Engineer: The target is the Toprim domain of Streptomyces coelicolor DNA topoisomerase 1.

Target sequence: RRLVIVESPAKAKTIKGYLGPGYVVEASVGHIRDLPSGAAEVPEKYTGEVRRLGVDVEHDFQPIYVVNADKKSQVKKLKDLLKESDELFLATDEDREGEAIAWHLQEVLKPKIPVKRMVFHEIT

Starting minibinder: DEIEEYKLDDDYVIIVRGDKEALKIFRRLIKAFEKYRLSDKVLLKILEYLENKGIFKFKVRRIQ

Here is the predicted structure of the unmutated complex.
């Protein structure tokens, strides 16, 4: 079984039509991680301006990325699908935003199966 | 002071002025910007923060 992750539900519907059986297509629904939106999302060990910037300027600008609260159920769904999959395809756009989404997905899902980029130039 | 440039994209360059240690900090920031996929907005916030602390001066200039 092959899992394909795309940016949006609309794109997932279109790509399902192209790929056919043997593929499970699921949307990430935008960015699954972001910098904290407020102090409550910042881990307690971070203090001062790090809490406001979301980046640890004293430790090589390491970002405090958090999984967006409204994406936690989607992340669990993707992890569950990944466990049943033999290959993972990241079908995000070839622009900087799409590459960042693909990077965040890999950092959060930590797949142990082969991961490949899949590119669709026109999906209409 | 020394000057260092970083091409942000086809349209913009970041120009930093500071001493040798300040430019080391700038290079570490750029490395993190690329490694961690930080947005342009976040990069500019960090640059403003460092400028306000007196680490260096920076400017964003249009190339085209």
């Amino acid at each position: 079984r092959r899992l394909v992750i795309v940016e949006s539900p609309a794109k997932a519907k279109t790509i399902k039509g192209y790929l056919g059986p043997g593929y499970v297509v699921e949307a990430s629904v935008g960015h699954i991680r972001d910098l904290p939106s407020g102090a409550a999302e910042v881990p307690e060990k971070y203090t001062g301006e790090v809490r406001r910037l979301g980046v640890d300027v004293e430790h090589d600008f390491q970002p405090i990325y958090v999984v967006n609260a409204d994406k936690k159920s989607q992340v669990k769904k993707l992890k569950d699908l990944l466990k049943e999959s033999d290959e993972l395809f990241l079908a995000t756009d070839e622009d900087r935003e799409g590459e960042a989404i693909a990077w965040h997905l890999q950092e959060v899902l930590k797949p142990k199966i082969p991961v490949k980029r899949m590119v669709f130039h026109e999906i209409t | 002071d020394e000057i260092e440039e970083y091409k942000l994209d086809d349209d913009y360059v970041i120009i930093v002025r500071g001493d040798k240690e300040a430019l080391k900090i700038f290079r570490r920031l750029i490395k993190a910007f690329e490694k961690y996929r930080l947005s342009d907005k976040v990069l500019l916030k960090i640059l403003e923060y460092l400028e306000n602390k007196g680490i260096f001066k920076f400017k964003v200039r249009r190339i085209q």

Analyst: All structures and binding effects here, however plausible, are computed rather than measured.

Engineer: The first round makes binder mutations R37F and S39P. In the loop, R37 touches target A100 and W103 and has a backbone hydrogen bond to Y65; S39 has no steady partner. Is the target predicted to be bound less tightly?

Analyst: No, more tightly, the predictions say, so both carry forward. F37 keeps those contacts and adds target E99, while P39 meets target L35. Target R96 trades its salt bridge with binder D40 for backbone hydrogen bonds with binder F33 and L38. Added nonpolar contact and a stiffer loop may both help.

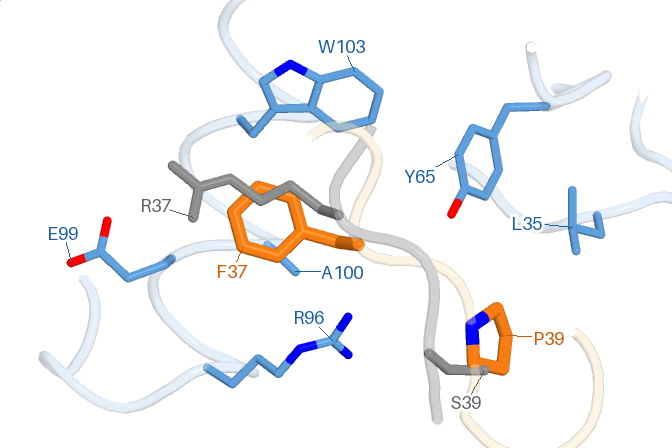
R37F and S39P near target L35, R96 and W103, with old side chains gray, new ones orange and target residues blue. These views use one predicted model apiece and draw its polar contacts as dashes; some don't hold up in repeat predictions, and the text doesn't count them.

Engineer: Binder F33 contacts target R96, V42 meets target L35, and I46 touches target V55 and F61. Do F33Y, V42A and I46L leave binding intact?

Analyst: Yes, and predicted binding improves, making this the best design so far. Y33 still holds R96, A42 only grazes L35, and L46 keeps V55 alone. These contacts don't explain the gain.

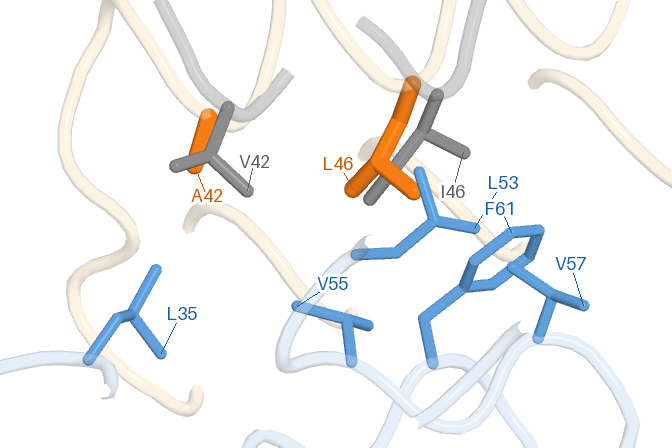
I46L and V42A near target L35, V55 and F61.

Engineer: Binder L38 contacts target P63 and R96, P39 meets target L35, and Y49 lies against target E49, L53 and V57. Does a variant with L38D, P39V and Y49M outperform the best design so far?

Analyst: No, it is predicted to underperform badly, with no reliable bound arrangement. Putting a charge against P63 may be costly, but no mutation is isolated.

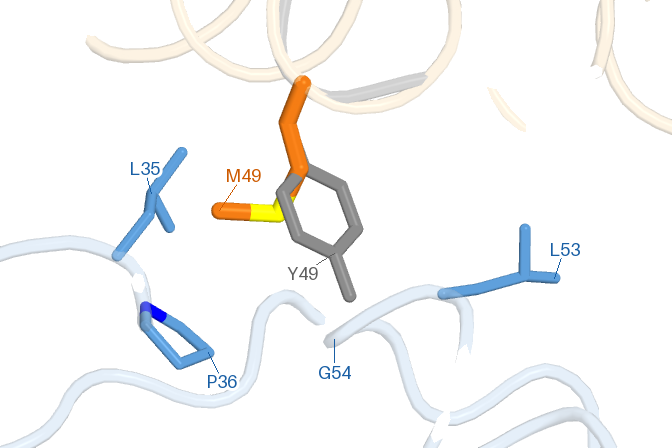
Y49M near target L35, P36 and L53, with the old binder laid onto the new pose.

Engineer: Are E2L, D11I and E48S deleterious to binding? These binder positions, in the first strand, a loop and the second helix, lack steady target contacts.

Analyst: No, they are predicted to be neutral, and aren't kept. Binder Y33 gains a hydrogen bond to target R96, but the new side chains engage nothing, probably explaining the tie.

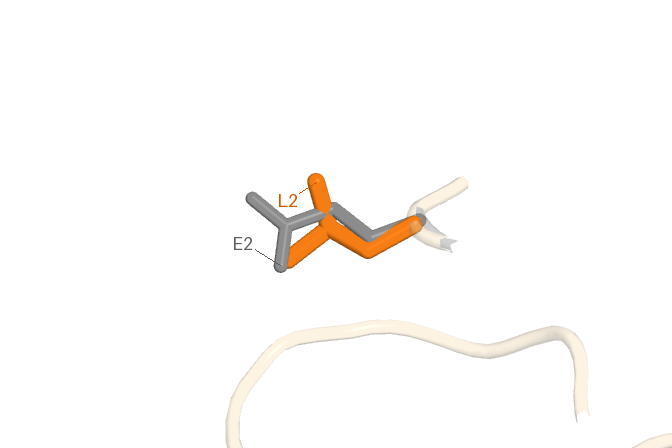
E2L, with no target residue close enough to draw.

Engineer: Binder R28 pairs with target D60 and touches F61, Y33 holds target R96, and F37 contacts target Y65, R96, E99, A100 and W103. In the model, do R28K, Y33F and F37G tighten or loosen the complex?

Analyst: They loosen the modelled complex greatly, leaving no dependable pose. Phenylalanine served at 33 earlier and lysine keeps the charge at 28, so I suspect glycine, which removes packing and frees the backbone.

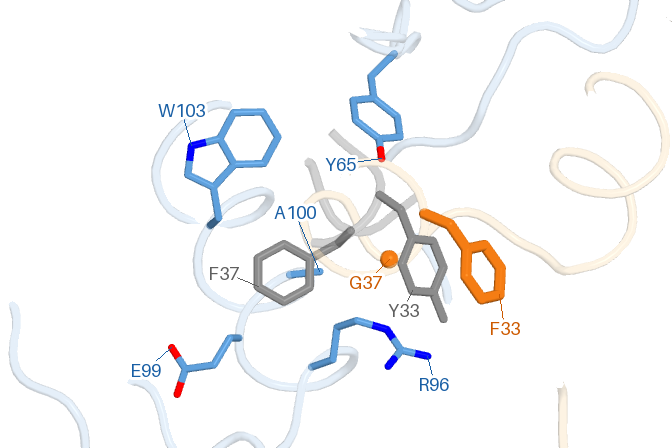
F37G and Y33F near target Y65, R96 and W103.

Engineer: Binder Y36 contacts target Q62, P63, Y65 and W103, L38 meets target P63 and R96, and K45 touches target L53 and hydrogen-bonds to R52's backbone. Is weaker binding expected with Y36I, L38G and K45M?

Analyst: Yes, far weaker binding is predicted, and the binder can't be placed confidently. Shrinking both side chains around P63 plausibly undermines the interface.

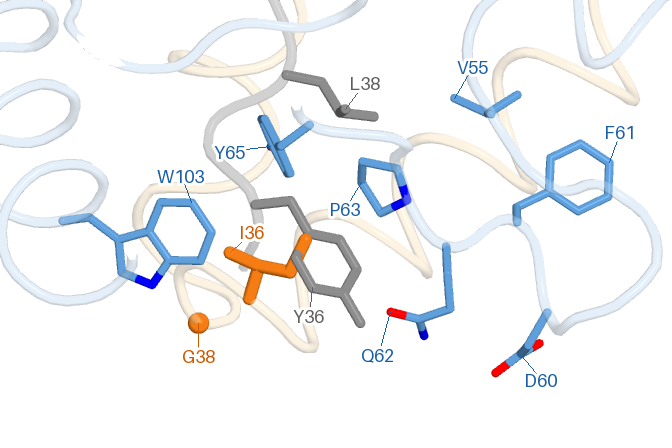
Y36I and L38G near target Q62, P63 and W103.

Engineer: Is the target expected to be held less tightly after F37G and Y49F? Binder F37 rests on the target's helical patch from R96 to W103, and Y49 on target E49, L53 and V57.

Analyst: Yes, far less tightly in the prediction, with no trustworthy pose. Glycine again looks likelier to be responsible, since Y49F removes only a hydroxyl.

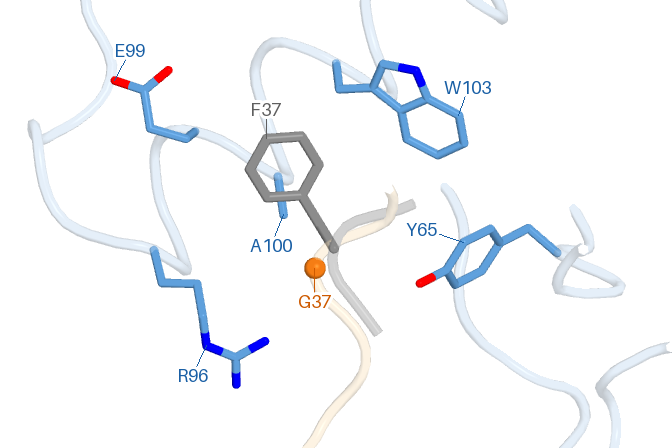
F37G near target R96, A100 and W103.

Engineer: Binder L29 and L50, one on each helix, touch target F61, while F37 covers that helical patch. Do L29M, F37M and L50I leave binding intact?

Analyst: No, they impair predicted binding. M29 keeps F61 and M37 keeps everything but target R96, whereas I50 loses F61. Isoleucine's branching near the backbone may fit poorly there, though the cause isn't isolated.

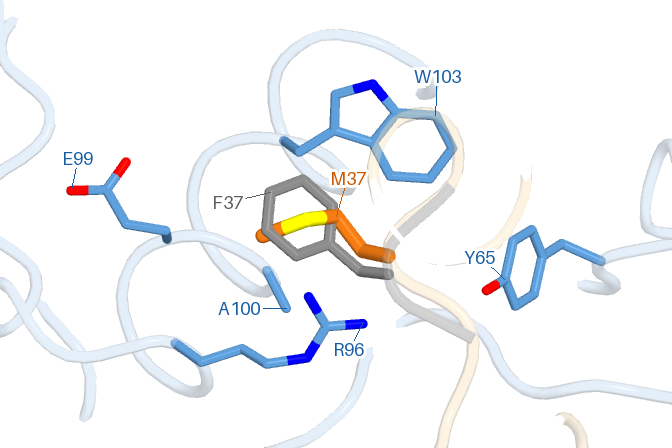
F37M near target E99, A100 and W103.

Engineer: Does a variant with F37K, D40E and L46V outperform the best design so far? Binder F37 covers the helical patch, D40 has no steady partner, and L46 touches target V55.

Analyst: No, they are predicted to perform alike, so nothing changes. E40 stays free, V46 touches target V55 and F61, and K37 retains target Y65, A100 and W103. Lysine's long hydrocarbon stem may partly replace the ring.

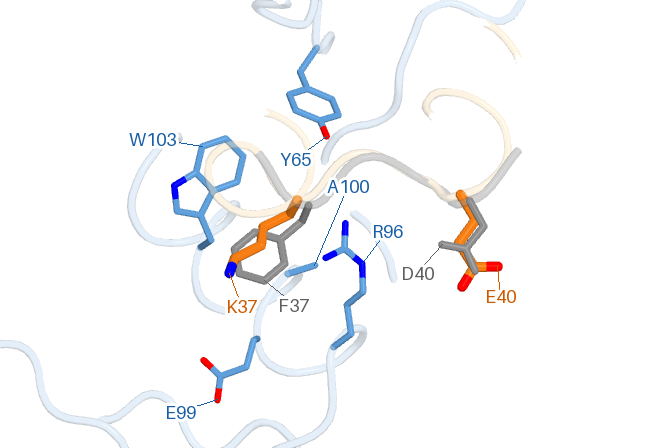
F37K and D40E near target R96, E99 and W103.

Engineer: Are Y36H, F37G and K45L deleterious? Binder Y36 and F37 both contact target Y65 and W103, among others, and K45 reaches target R52 and L53.

Analyst: Yes, severely so in the prediction, and no convincing pose emerges. Every variant with G37 shares this fate, although losing Y36 could contribute.

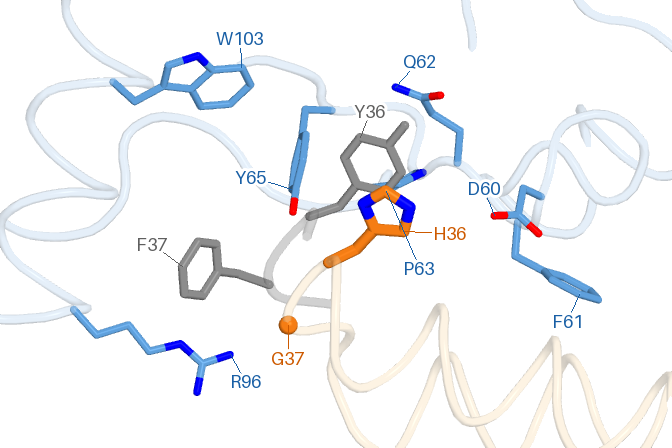
Y36H and F37G near target P63, Y65 and W103.

Engineer: Binder K35 grazes target W103, which Y36 and F37 both lean on. Do K35I, Y36L and F37V tighten or loosen the modelled complex?

Analyst: The model has them loosening it, despite binder I25 meeting target F61 and binder D40 pairing with target R96. I35 still grazes W103, L36 loses it, and V37 no longer covers target R96 or E99. The backbone bonds to target Y65 survive, so reduced packing is a plausible cause.

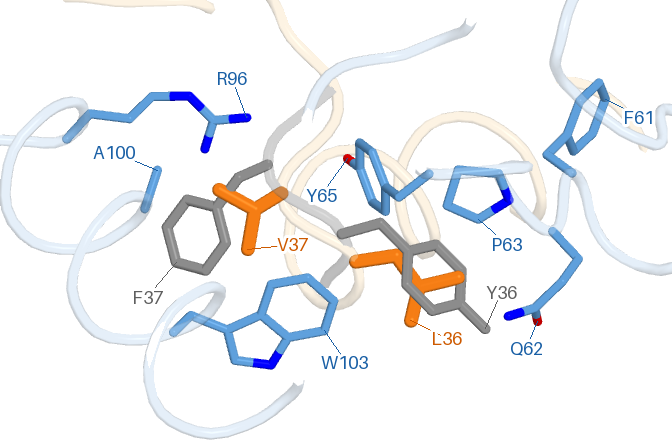
Y36L and F37V near target P63, Y65 and W103.

Engineer: Is weaker binding expected from just E2L and D11I, at binder positions without steady contacts?

Analyst: No, comparable binding is predicted, and the pair is set aside. Binder L46 picks up target L53, but both mutated residues stay off the interface, presumably why they matter little.

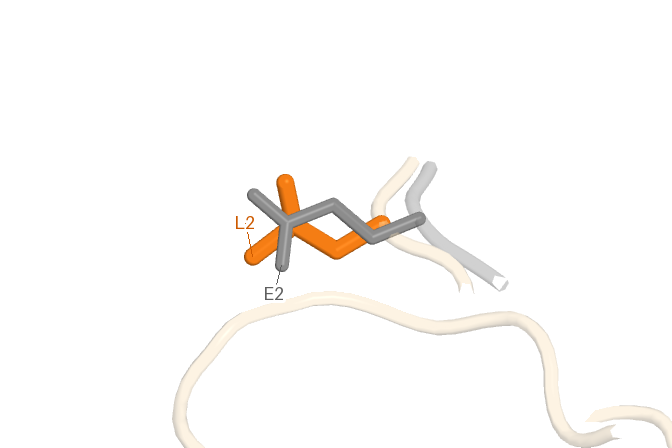
E2L, with no target residue within drawing range.

Engineer: Is the target predicted to be bound less tightly after F37M, K41R and E48S? Of these binder residues only F37 has steady contacts, with target Y65 and the helical patch.

Analyst: No, about equally tightly by prediction, so they aren't adopted. R41 forms a salt bridge with target D34, and M37 keeps target Y65, E99, A100 and W103. Methionine seems tolerable, which points toward L29M or L50I in the earlier loss, unless the new bridge masks a cost.

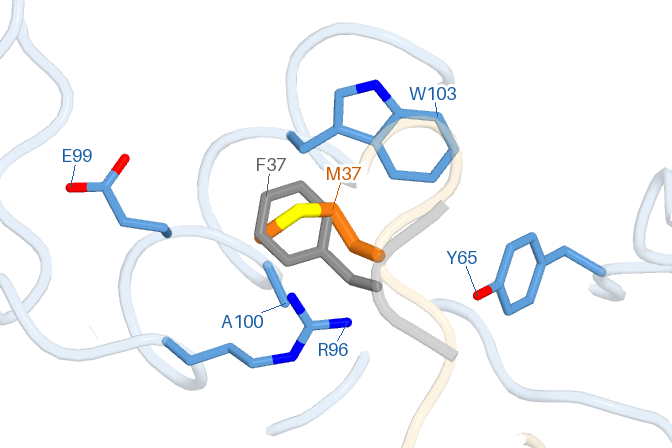
F37M beside target Y65, E99 and W103.

Engineer: Binder D10 sits in a loop with no steady partner, and L46 touches target V55. Do D10E and L46I leave binding intact?

Analyst: Yes, predicted binding is essentially untouched, and neither is kept. E10 stays free, while I46 touches target V55 and F61. Position 46 appears to accept several branched hydrophobic residues.

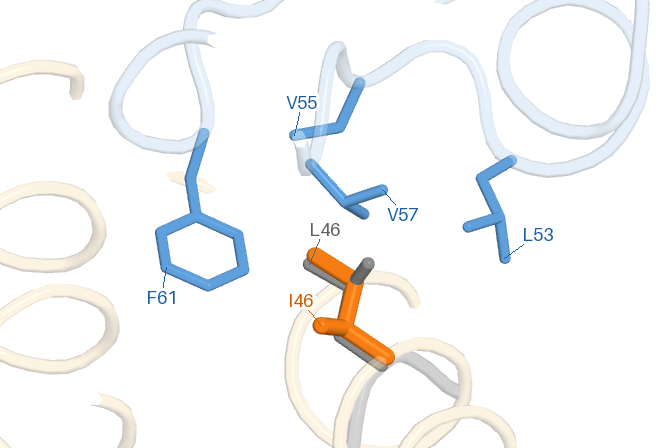
L46I near target V55 and F61.

Engineer: Does a variant with E2L, K45T and E48S outperform the best design so far? Binder K45 bonds to target R52's backbone and touches L53; the other two lack steady contacts.

Analyst: Yes, slightly, in the prediction, and all three carry forward. T45 loses the hydrogen bond and only brushes L53, while L2 and S48 engage nothing. The contacts leave this small gain unexplained.

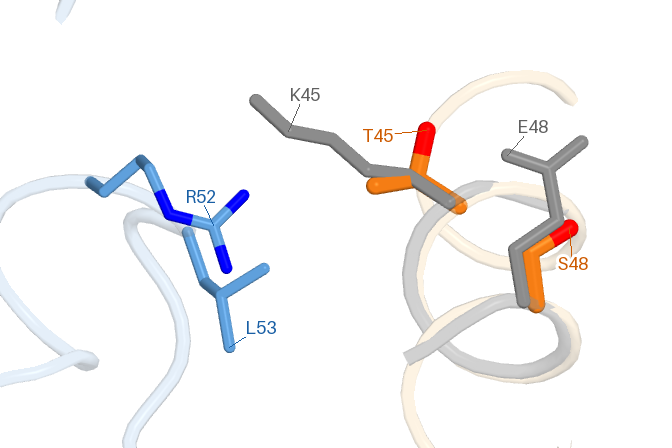
K45T and E48S near target R52 and L53.

Engineer: Is weaker binding predicted with F37N and Y49F? Binder F37 still covers the helical patch, and Y49 lies on target E49, L53 and V57.

Analyst: No, similar binding is expected, and neither is adopted. F49 keeps those partners, and N37 retains target Y65, A100 and W103. With Y49F tolerated here, glycine probably caused the collapse of the F37G and Y49F variant, although the parent designs differ a little.

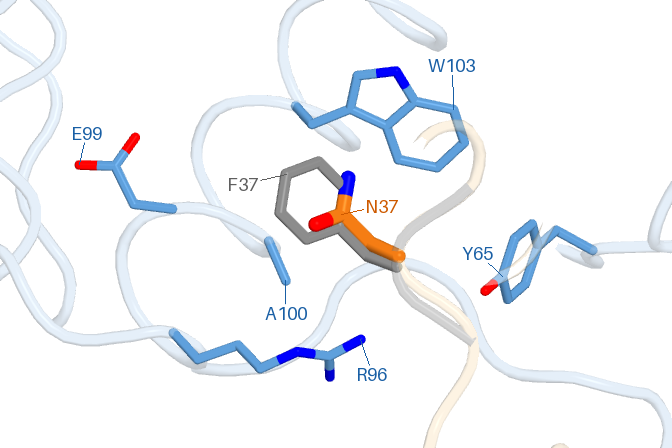
F37N near target Y65, A100 and W103.

Engineer: Which design is best overall?

Analyst: The one carrying E2L, F33Y, R37F, S39P, V42A, K45T, I46L and E48S, predicted to bind far better than the start: DLIEEYKLDDDYVIIVRGDKEALKIFRRLIKAYEKYFLPDKALLTLLSYLENKGIFKFKVRRIQ

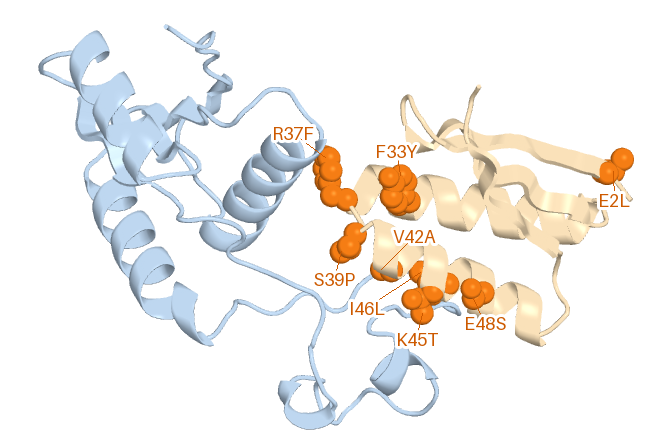
The final complex, target pale blue and binder pale orange, with side chains that differ from the start as orange spheres.

Engineer: What does this target want from a binder?

Analyst: The predictions favor nonpolar packing around backbone hydrogen bonds, which link binder positions 36 and 37 to target Y65, and 33 and 38 to target R96. They favor tyrosine at 36, spanning target P63 and W103, and leucine at 38. Position 37 seems to need a side chain, but not necessarily a ring: the best design has phenylalanine, yet methionine, lysine and asparagine appear in comparable variants. Proline at 39, against target L35, accompanies a gain.

Around this centre, binder R28, L29, A32 and L50 enclose target F61, a branched hydrophobic residue at 46 meets target V55, and an aromatic ring at 49 covers target L53 and V57.

Above all, the predictions argue against glycine at 37. Replacing Y36 or L38, or changing L29 and L50 together, also looks risky, though those mutations always come with others.